The nanobody covered a patch of thioredoxin made mostly of loops: the Trp-Cys-Gly-Pro-Cys active-site motif and the neighbouring stretches of chain. All structures and effects on binding described here came from computational prediction, not from experiment.

Target sequence: MVHKVAKKAEFDSILKSHERVAVDFTATWCGPCKMIGPKFEKLAEKYSSIKFIKVDVDENSETSEAHGISAMPTFKFFKNGLEVDKLVGANEGELDKRLLNLASL

Starting nanobody: QLQLVESGGGLVQAGGSLRLSCTASGSSDIMGWFRQGPGKEREFVASIYRSGGSTYYADSVKGRFTISRDNAKNTLYLQMNSLKSEDTAVYYCAALTMISENSVELHWGKGTRVTVSS

Backbone model:
Amino acid sequence: MVHKVAKKAEFDSILKSHERVAVDFTATWCGPCKMIGPKFEKLAEKYSSIKFIKVDVDENSETSEAHGISAMPTFKFFKNGLEVDKLVGANEGELDKRLLNLASL
Amino acid sequence: QLQLVESGGGLVQAGGSLRLSCTASGSSDIMGWFRQGPGKEREFVASIYRSGGSTYYADSVKGRFTISRDNAKNTLYLQMNSLKSEDTAVYYCAALTMISENSVELHWGKGTRVTVSS
């Protein structure tokens, strides 16, 4: 199950403590987010070298604002605390492709 | 670019009422109100669908607040009754618009301050 990060301090700590992080920026009132969420959960089982987390932009607005989130779902991919890729939209194929790439960095 | 402008905030005594308005520069599928109290994270207050008028409320405001919209004027309202000191916050208008079948864009207003004095 993908961990929901409720505070920016925890989010920043995860970026410092994990080599590879994939983030689902989501909201409960977002239809496309609800459709892709279960697929993101399944992909977390496939890519064990990547830390999977999610941020609800309404509950953790400090994090979403710091990362410039204006559309949902937005997926961001981090290597050693630095953003290396971004995907906007509920596209499972593109999500898997970006995760495969992150795993190989 | 969808613009959202809130108005109607102010100082009110506990037990009182206040009505917030938000004028949008265009139509949107879902509009809502969020609030951020002193030292707190932004939280959901209420939302309303354009079609059918379906509404949702946070438990903390249910029965006291009423959300409504006038689609012809692209205007969102929040009627706040029986106000409590914990309702003190900056209130933000928000909207979701479809940018594709797979994504939505989130738009925020600048906020309007509500202070509930005891």
């Amino acid at each position: 199950m993908v961990h929901k990060v409720a505070k920016k301090a925890e989010f920043d700590s995860i970026l410092k403590s994990h080599e590879r992080v994939a983030v689902d920026f989501t909201a409960t009132w977002c239809g496309p987010c609800k459709m892709i969420g279960p697929k993101f959960e399944k992909l977390a089982e496939k890519y064990s070298s990547i830390k999977f987390i999610k941020v609800d932009v309404d509950e953790n607005s400090e994090t979403s604002e710091a990362h410039g989130i204006s559309a949902m779902p937005t997926f961001k991919f981090f290597k050693n605390g630095l953003e290396v890729d971004k995907l906007v939209g509920a596209n499972e194929g593109e999500l898997d492709k970006r995760l495969l790439n992150l795993a190989s960095l | 670019q969808l613009q959202l402008v809130e108005s109607g905030g102010g100082l009110v005594q506990a037990g009182g009422s206040l009505r917030l308005s938000c004028t949008a520069s265009g139509s949107s599928d879902i509009m809502g109100w969020f609030r951020q109290g002193p030292g707190k994270e932004r939280e959901f207050v209420a939302s309303i669908y354009r079609s059918g008028g379906s509404t949702y409320y946070a438990d903390s405001v249910k029965g006291r607040f009423t959300i409504s919209r006038d689609n012809a004027k692209n205007t969102l309202y929040l009627q706040m009754n029986s106000l409590k000191s914990e309702d003190t916050a900056v209130y933000y208008c928000a909207a979701l618009t479809m940018i594709s079948e797979n994504s939505v864009e989130l738009h925020w207003g600048k906020g309007t301050r509500v202070t509930v004095s005891s």

Residues are numbered sequentially along each chain, not by an antibody scheme. In the starting model, the binder's Ile30, Phe34, Ala94, Leu96 and Leu106 lay against target Trp29, while its CDR3 loop formed backbone hydrogen bonds with target Ser70, Met72 and Ala90. Each mutant was made from the best design so far, called the template, and compared with it.

## Mutant 1: N102Y and E105K

Binder Asn102 rested on target Ala90 and shared a backbone hydrogen bond with it, while Glu105 grazed target Ser70 and Ala71. With N102Y and E105K, predicted binding was weaker. The mutant could not be placed reliably on the target, so no contacts explained the loss, and the starting design remained the template.

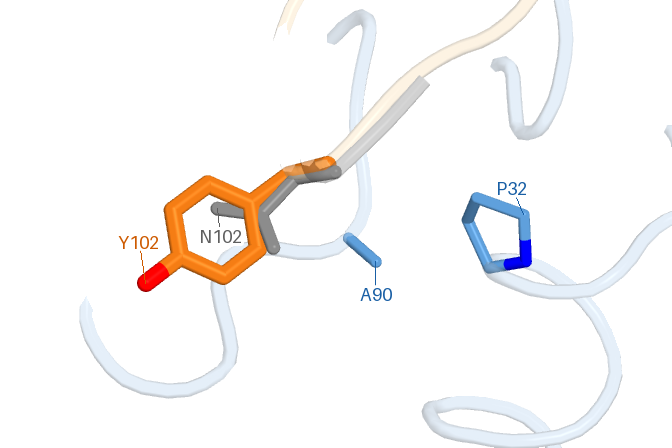
N102Y beside target Pro32 and Ala90, with the old side chain in gray, the new one in orange and target residues in blue. These views use one predicted model apiece and draw its polar contacts as dashes; the text goes by what most predictions agree on, which may be fewer bonds.

## Mutant 2: S103A and L106R

Ser103 lightly touched target Pro32, Met72, Pro73 and Gly89. Leu106 lay against target Trp29 and Met72 and bonded to the Ser70 backbone. The predicted effect of S103A with L106R was positive, and this mutant became the template.

Arg106 kept the backbone bond, packed against target Trp29 and Val57, and formed a salt bridge with Asp58, while Ala103 made only light contacts. Arginine can lay its long stem on an aromatic ring and still reach a carboxylate, which plausibly explained the gain, though neither substitution was tested alone.

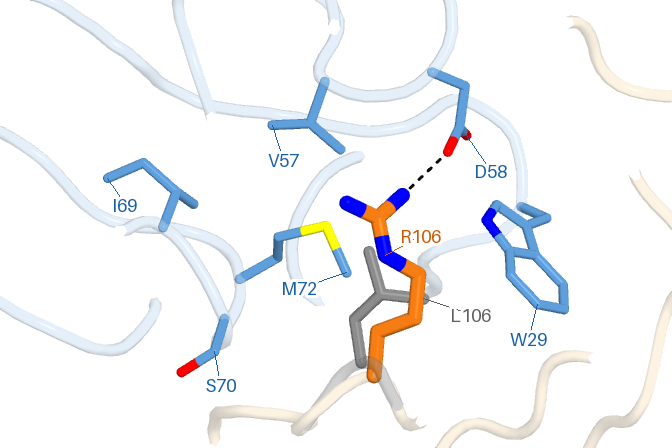
L106R among target Trp29, Val57, Asp58, Ile69, Ser70 and Met72.

## Mutant 3: A95Y

A95Y replaced an alanine that only brushed target Trp29. Predicted binding was much weaker. No dependable model of the complex emerged; perhaps the base of CDR3 had no room for a ring.

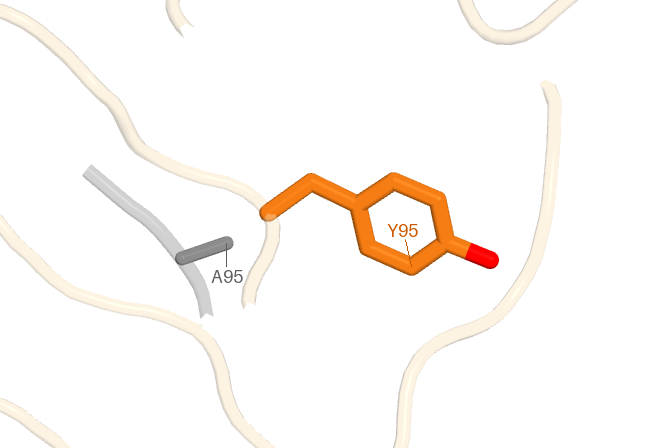
A95Y, with no target residue near enough to be drawn.

## Mutant 4: G32D and A95R

G32D and A95R put charges in place of small residues at the edge of target Trp29. The pair was expected to hurt badly. The binder's placement became uncertain, leaving crowding or buried charge as possible but unconfirmed causes.

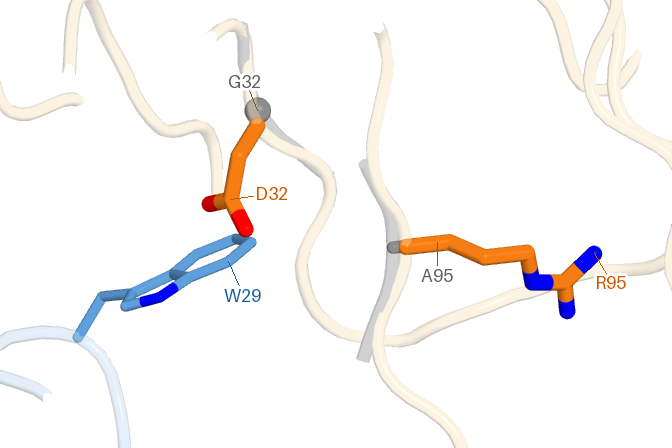
G32D and A95R laid onto the template's pose, near target Trp29.

## Mutant 5: A94L and V104Y

Ala94 sat against target Trp29. Val104 nestled among target Cys30, Pro32 and Met72, bonding to the Met72 backbone. Enlarging both, through A94L and V104Y, gave a mutant far inferior by the score. It had no reliable pose, possibly because one or both sites were already full.

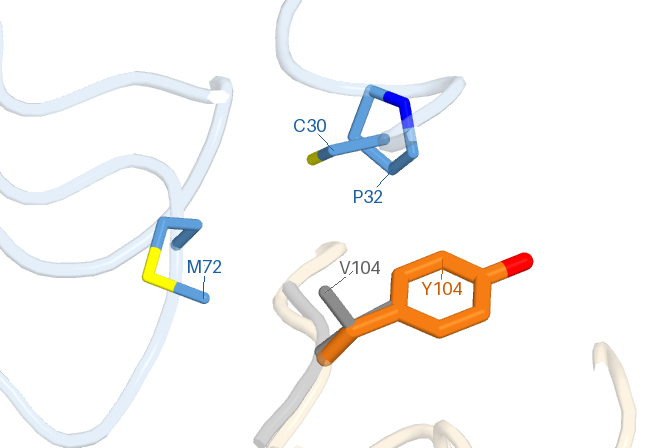
V104Y with target Cys30, Pro32 and Met72.

## Mutant 6: I30S and N102L

Ile30 leaned on target Trp29, and Asn102 on target Gly89 and Ala90. The mutant carrying I30S and N102L was expected to be a stronger binder, and both substitutions were carried forward.

Ser30 still met target Trp29 and added a hydrogen bond to its backbone. Leu102 retained the backbone bond to target Ala90 and extended its packing to Asn91. Either gain may have outweighed the loss of the backbone bond between binder Arg106 and target Ser70.

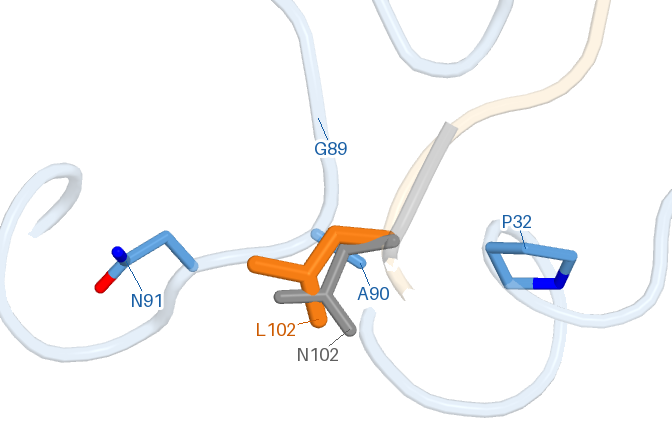
N102L near target Pro32, Gly89, Ala90 and Asn91.

## Mutant 7: Y49M and E101Y

Tyr49 packed against target Trp29 and Lys34, whereas Glu101 hardly reached target Pro32. Y49M with E101Y left predicted binding about the same, and the template stood. Met49 only skimmed target Trp29 and Tyr101 stayed peripheral, but binder Tyr56 gained a hydrogen bond to target Lys34, which may have offset the lost packing.

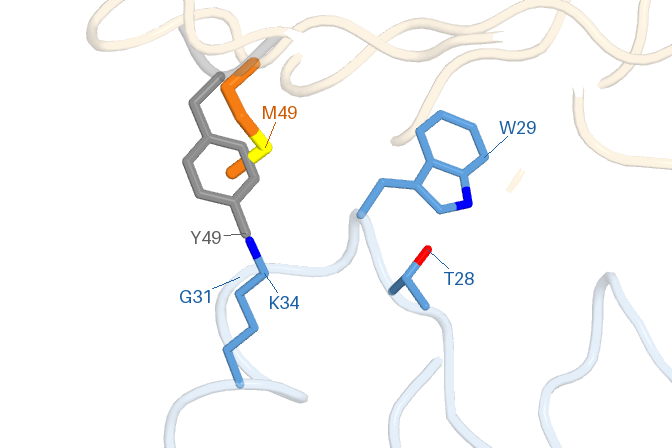
Y49M beside target Thr28, Trp29, Gly31 and Lys34.

## Mutant 8: A94V and R106W

Ala94 and Arg106 both contacted target Trp29, and the arginine paired with target Asp58. A94V with R106W had a negative predicted effect. Val94 stayed on target Trp29, but Trp106 lay along target Ile69 through Met72 instead. That new packing probably did not repay the lost salt bridge, although the larger valine may also have contributed.

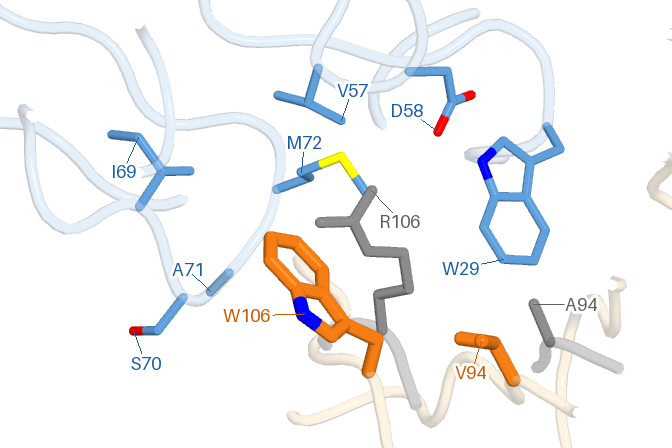
R106W and A94V with target Trp29, Val57, Asp58 and Ile69 through Met72.

## Mutant 9: Y49F

Y49F removed just the hydroxyl from the tyrosine lying against target Trp29 and Lys34. Predicted binding was stronger, making this the new template.

Phe49 kept its ring on target Trp29, and binder Met98 now packed against target Pro32. Here the credit belonged to a single substitution. A hydroxyl is costly to withdraw from water unless it finds a partner, so a plain ring may have suited this spot better.

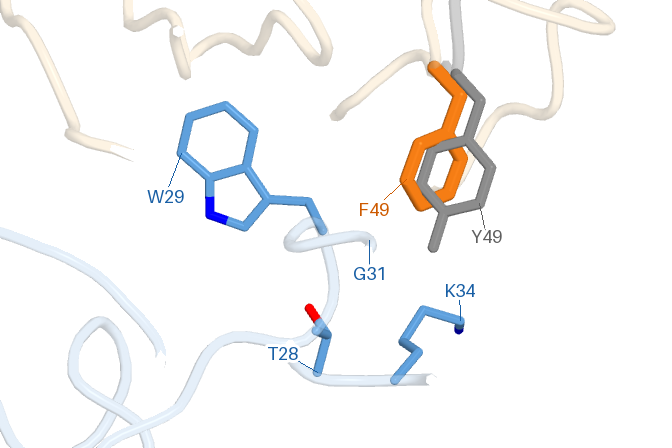
Y49F beside target Thr28, Trp29, Gly31 and Lys34.

## Mutant 10: L96T and L102M

Leu96 contacted target Trp29 and Cys30, while Leu102 covered target Gly89 through Asn91. After L96T and L102M, the design was expected to be a much weaker binder. Met102 reproduced the leucine's contacts, but Thr96 lost target Cys30, and binder Ser30 no longer packed against target Trp29. The shorter, more polar threonine was therefore the likelier cause.

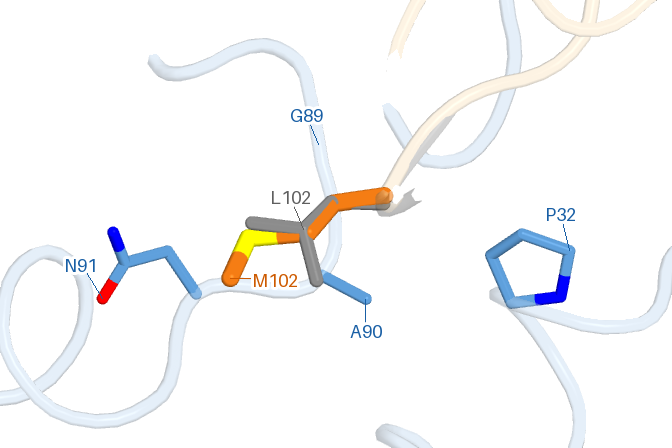
L102M near target Pro32, Gly89, Ala90 and Asn91.

## Mutant 11: V104A and E105D

V104A and E105D shortened the valine seated among target Cys30, Pro32 and Met72, and the glutamate skirting target Ser70 and Ala71. The predicted effect was strongly negative. Ala104 held the backbone bond to target Met72 but lost the packing, whereas Asp105 touched what glutamate had. This suggested that the backbone bond needed hydrophobic contact around it.

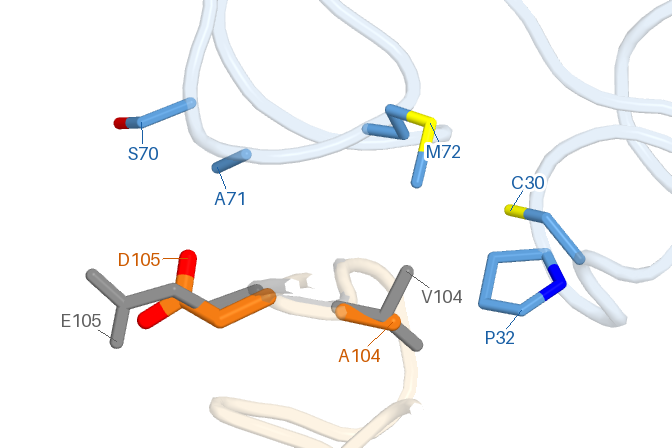
V104A and E105D with target Cys30, Pro32, Ser70, Ala71 and Met72.

## Mutant 12: L96D and A103Y

Leu96 rested on target Trp29 and Cys30, and Ala103 made glancing contacts around target Met72 and Val88. L96D with A103Y was far inferior by the score.

Tyr103 gained packing against target Ala71 and Val88, but Asp96 merely grazed target Met72. Target Trp29 lost its hydrogen bond from binder Ser30 and its packing with Phe34 and Ser47. Binder Glu41 and Arg42 made new contacts, with Glu41 near the like-charged target Glu65. A carboxylate in the hydrophobic cluster had probably shifted the interface.

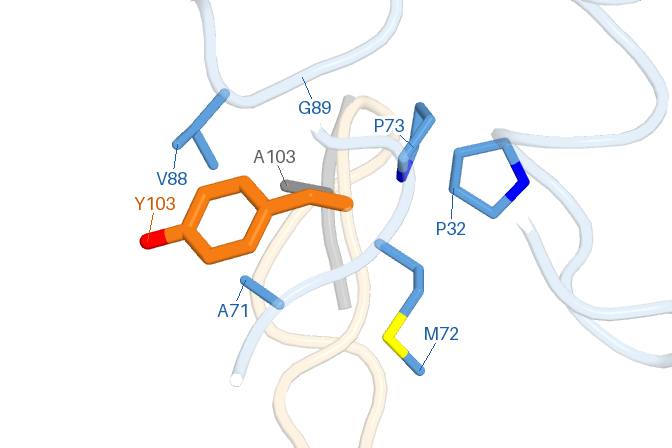
A103Y among target Pro32, Ala71, Met72, Pro73, Val88 and Gly89.

## Mutant 13: M98R and R106L

Met98 lay on target Pro32, and Arg106 engaged target Trp29 and Asp58. M98R, combined with the reversion R106L, was expected to hurt. Arg98 still met target Pro32. Leu106 kept target Trp29 and recovered the backbone bond to Ser70, but could not pair with Asp58, which again pointed to the salt bridge.

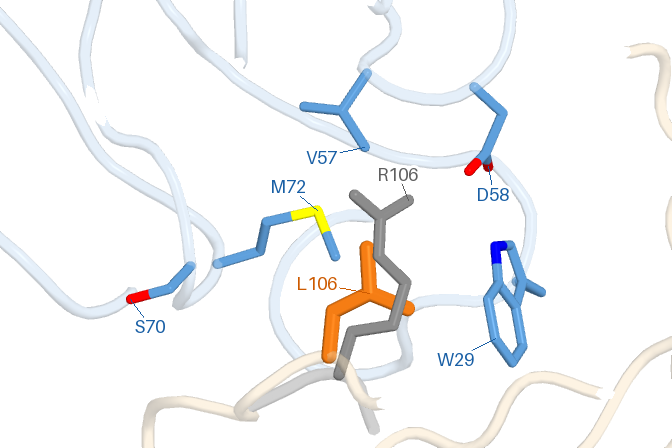
R106L with target Trp29, Val57, Asp58, Ser70 and Met72.

## Mutant 14: Y56N and R106N

Y56N replaced a tyrosine in faint contact with target Lys34, and R106N the arginine spanning target Trp29 and Asp58. Predicted binding was weaker. Asn56 had no consistent contact, and Asn106 packed only against target Met72. Short and neutral, asparagine seemed unable to do either of the arginine's jobs.

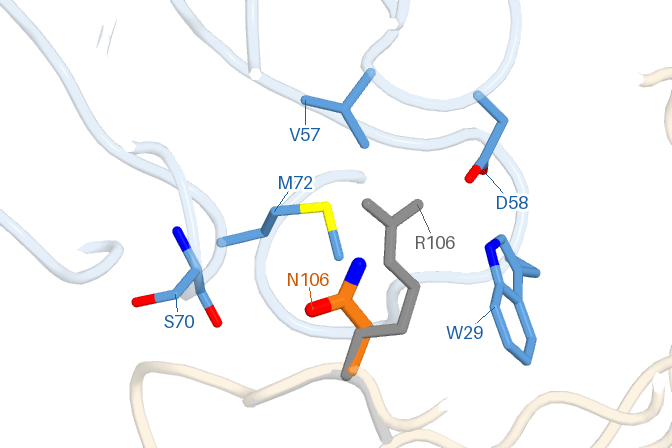
R106N with target Trp29, Val57, Asp58, Ser70 and Met72.

## Mutant 15: M31W and G32Y

The binder's Met31 and Gly32 scarcely touched target Trp29. Making them aromatic, with M31W and G32Y, had a large negative predicted effect. No trustworthy pose was available to explain it, though such bulk might have disturbed the nanobody's own packing.

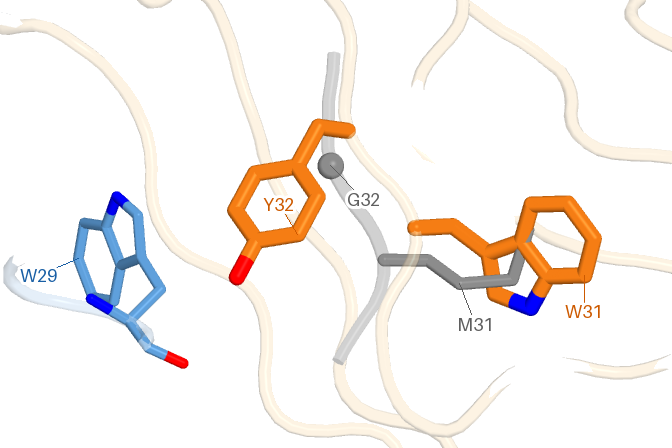
G32Y and M31W near target Trp29.

## Mutant 16: S47N and E105L

Ser47 sat against target Trp29, and Glu105 brushed target Ser70 and Ala71. The mutant with S47N and E105L was inferior by the score. Yet Asn47 kept its contact, and Leu105 packed more closely against target Ser70 and Ala71, so the contacts did not account for the result.

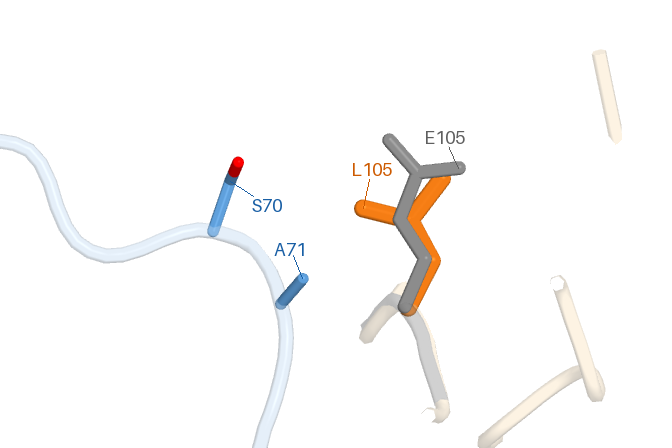
E105L beside target Ser70 and Ala71.

## Mutant 17: A95V and V104Y

Ala95 bordered target Trp29, while Val104 fitted against target Cys30, Pro32 and Met72. A95V and V104Y together were expected to hurt greatly. Val95 remained marginal. Tyr104 kept the backbone bond but packed only against target Pro32, which binder Met98 lost. The ring was probably too large for the valine's niche, although A95V could have shared the blame.

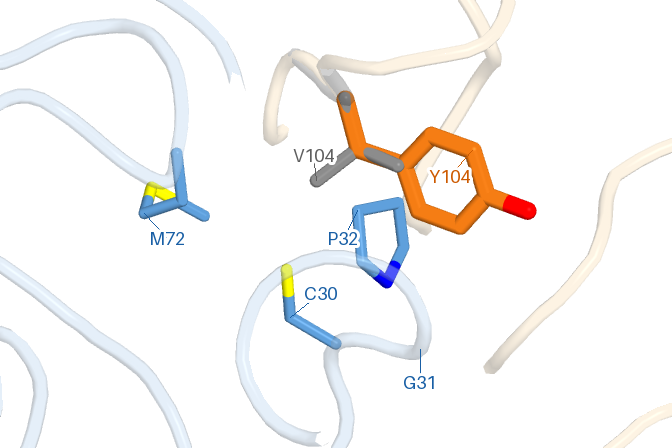
V104Y with target Cys30, Gly31, Pro32 and Met72.

## Mutant 18: M98L

M98L exchanged the methionine on target Pro32 for a shorter, branched residue. Predicted binding was essentially unchanged, and the template was retained. Leu98 made no steady contact with the target, suggesting that the methionine's contact had contributed little.

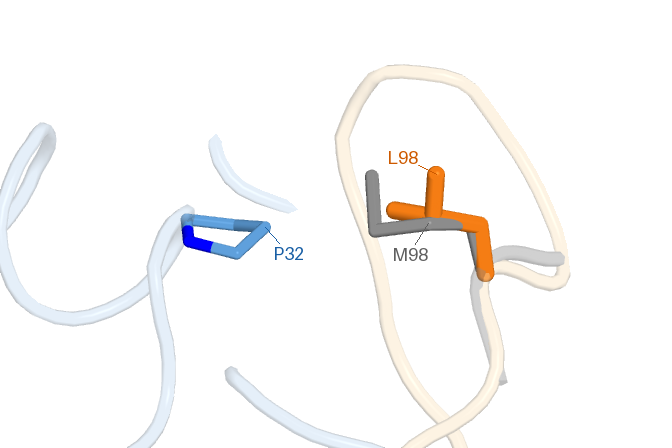
M98L near target Pro32.

## Mutant 19: L96M and M98R

Leu96 packed against target Trp29 and Cys30, and Met98 against target Pro32. With L96M and M98R, the mutant was superior by the score and became the template.

Met96 kept the leucine's contacts and also reached target Met72. Arg98 stayed on target Pro32, and binder Phe49 gained contact with target Cys30. Flexible, unbranched methionine may have filled the hydrophobic space more completely, though its effect was not separated from that of Arg98.

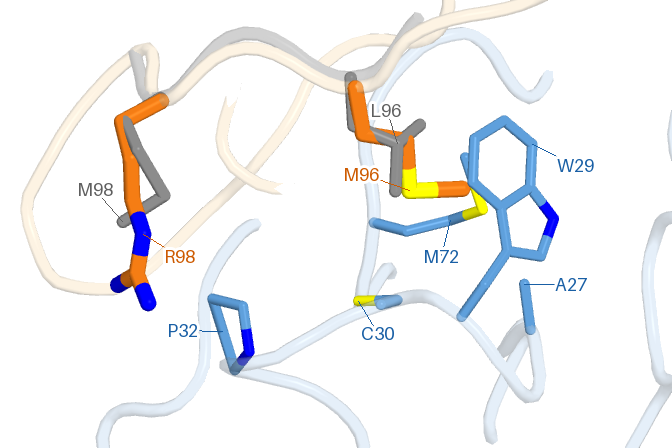
L96M and M98R with target Ala27, Trp29, Cys30, Pro32 and Met72.

## The resulting design

Mutant 19 was the best design overall, carrying I30S, Y49F, L96M, M98R, N102L, S103A and L106R. Its predicted binding was much stronger than that of the starting nanobody, and its interface was modelled with confidence.

Final sequence: QLQLVESGGGLVQAGGSLRLSCTASGSSDSMGWFRQGPGKEREFVASIFRSGGSTYYADSVKGRFTISRDNAKNTLYLQMNSLKSEDTAVYYCAAMTRISELAVERHWGKGTRVTVSS

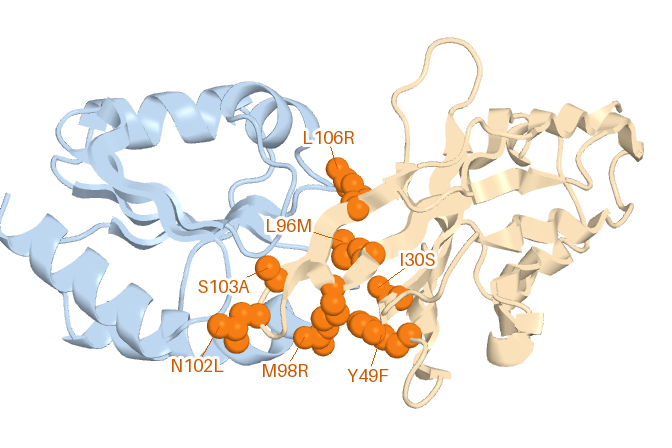
The whole final complex, with the target in pale blue, the binder in pale orange and side chains that differ from the start as orange spheres.

## What the predictions favored

The predictions favored a close, largely hydrophobic enclosure for target Trp29, built from binder Phe34, Ser47, Phe49, Ala94 and Met96, with Ser30 bonding to the tryptophan's backbone. Position 49 did best with a plain aromatic ring, and position 96 with a long nonpolar chain. At 106 the preference was for arginine, which combined packing on target Trp29 with a salt bridge to Asp58.

Along CDR3, the favored designs paired backbone hydrogen bonds with well-fitted aliphatic side chains: Val104 against target Cys30, Pro32 and Met72, and Leu102 over target Gly89 through Asn91. Position 98 was more tolerant.

Most substitutions were tested in pairs, so the warnings are inferences. The predictions argued against enlarging binder Gly32, Ala94 or Ala95, placing a polar or charged residue at 96, making Val104 much smaller or larger, and giving up the salt bridge at 106.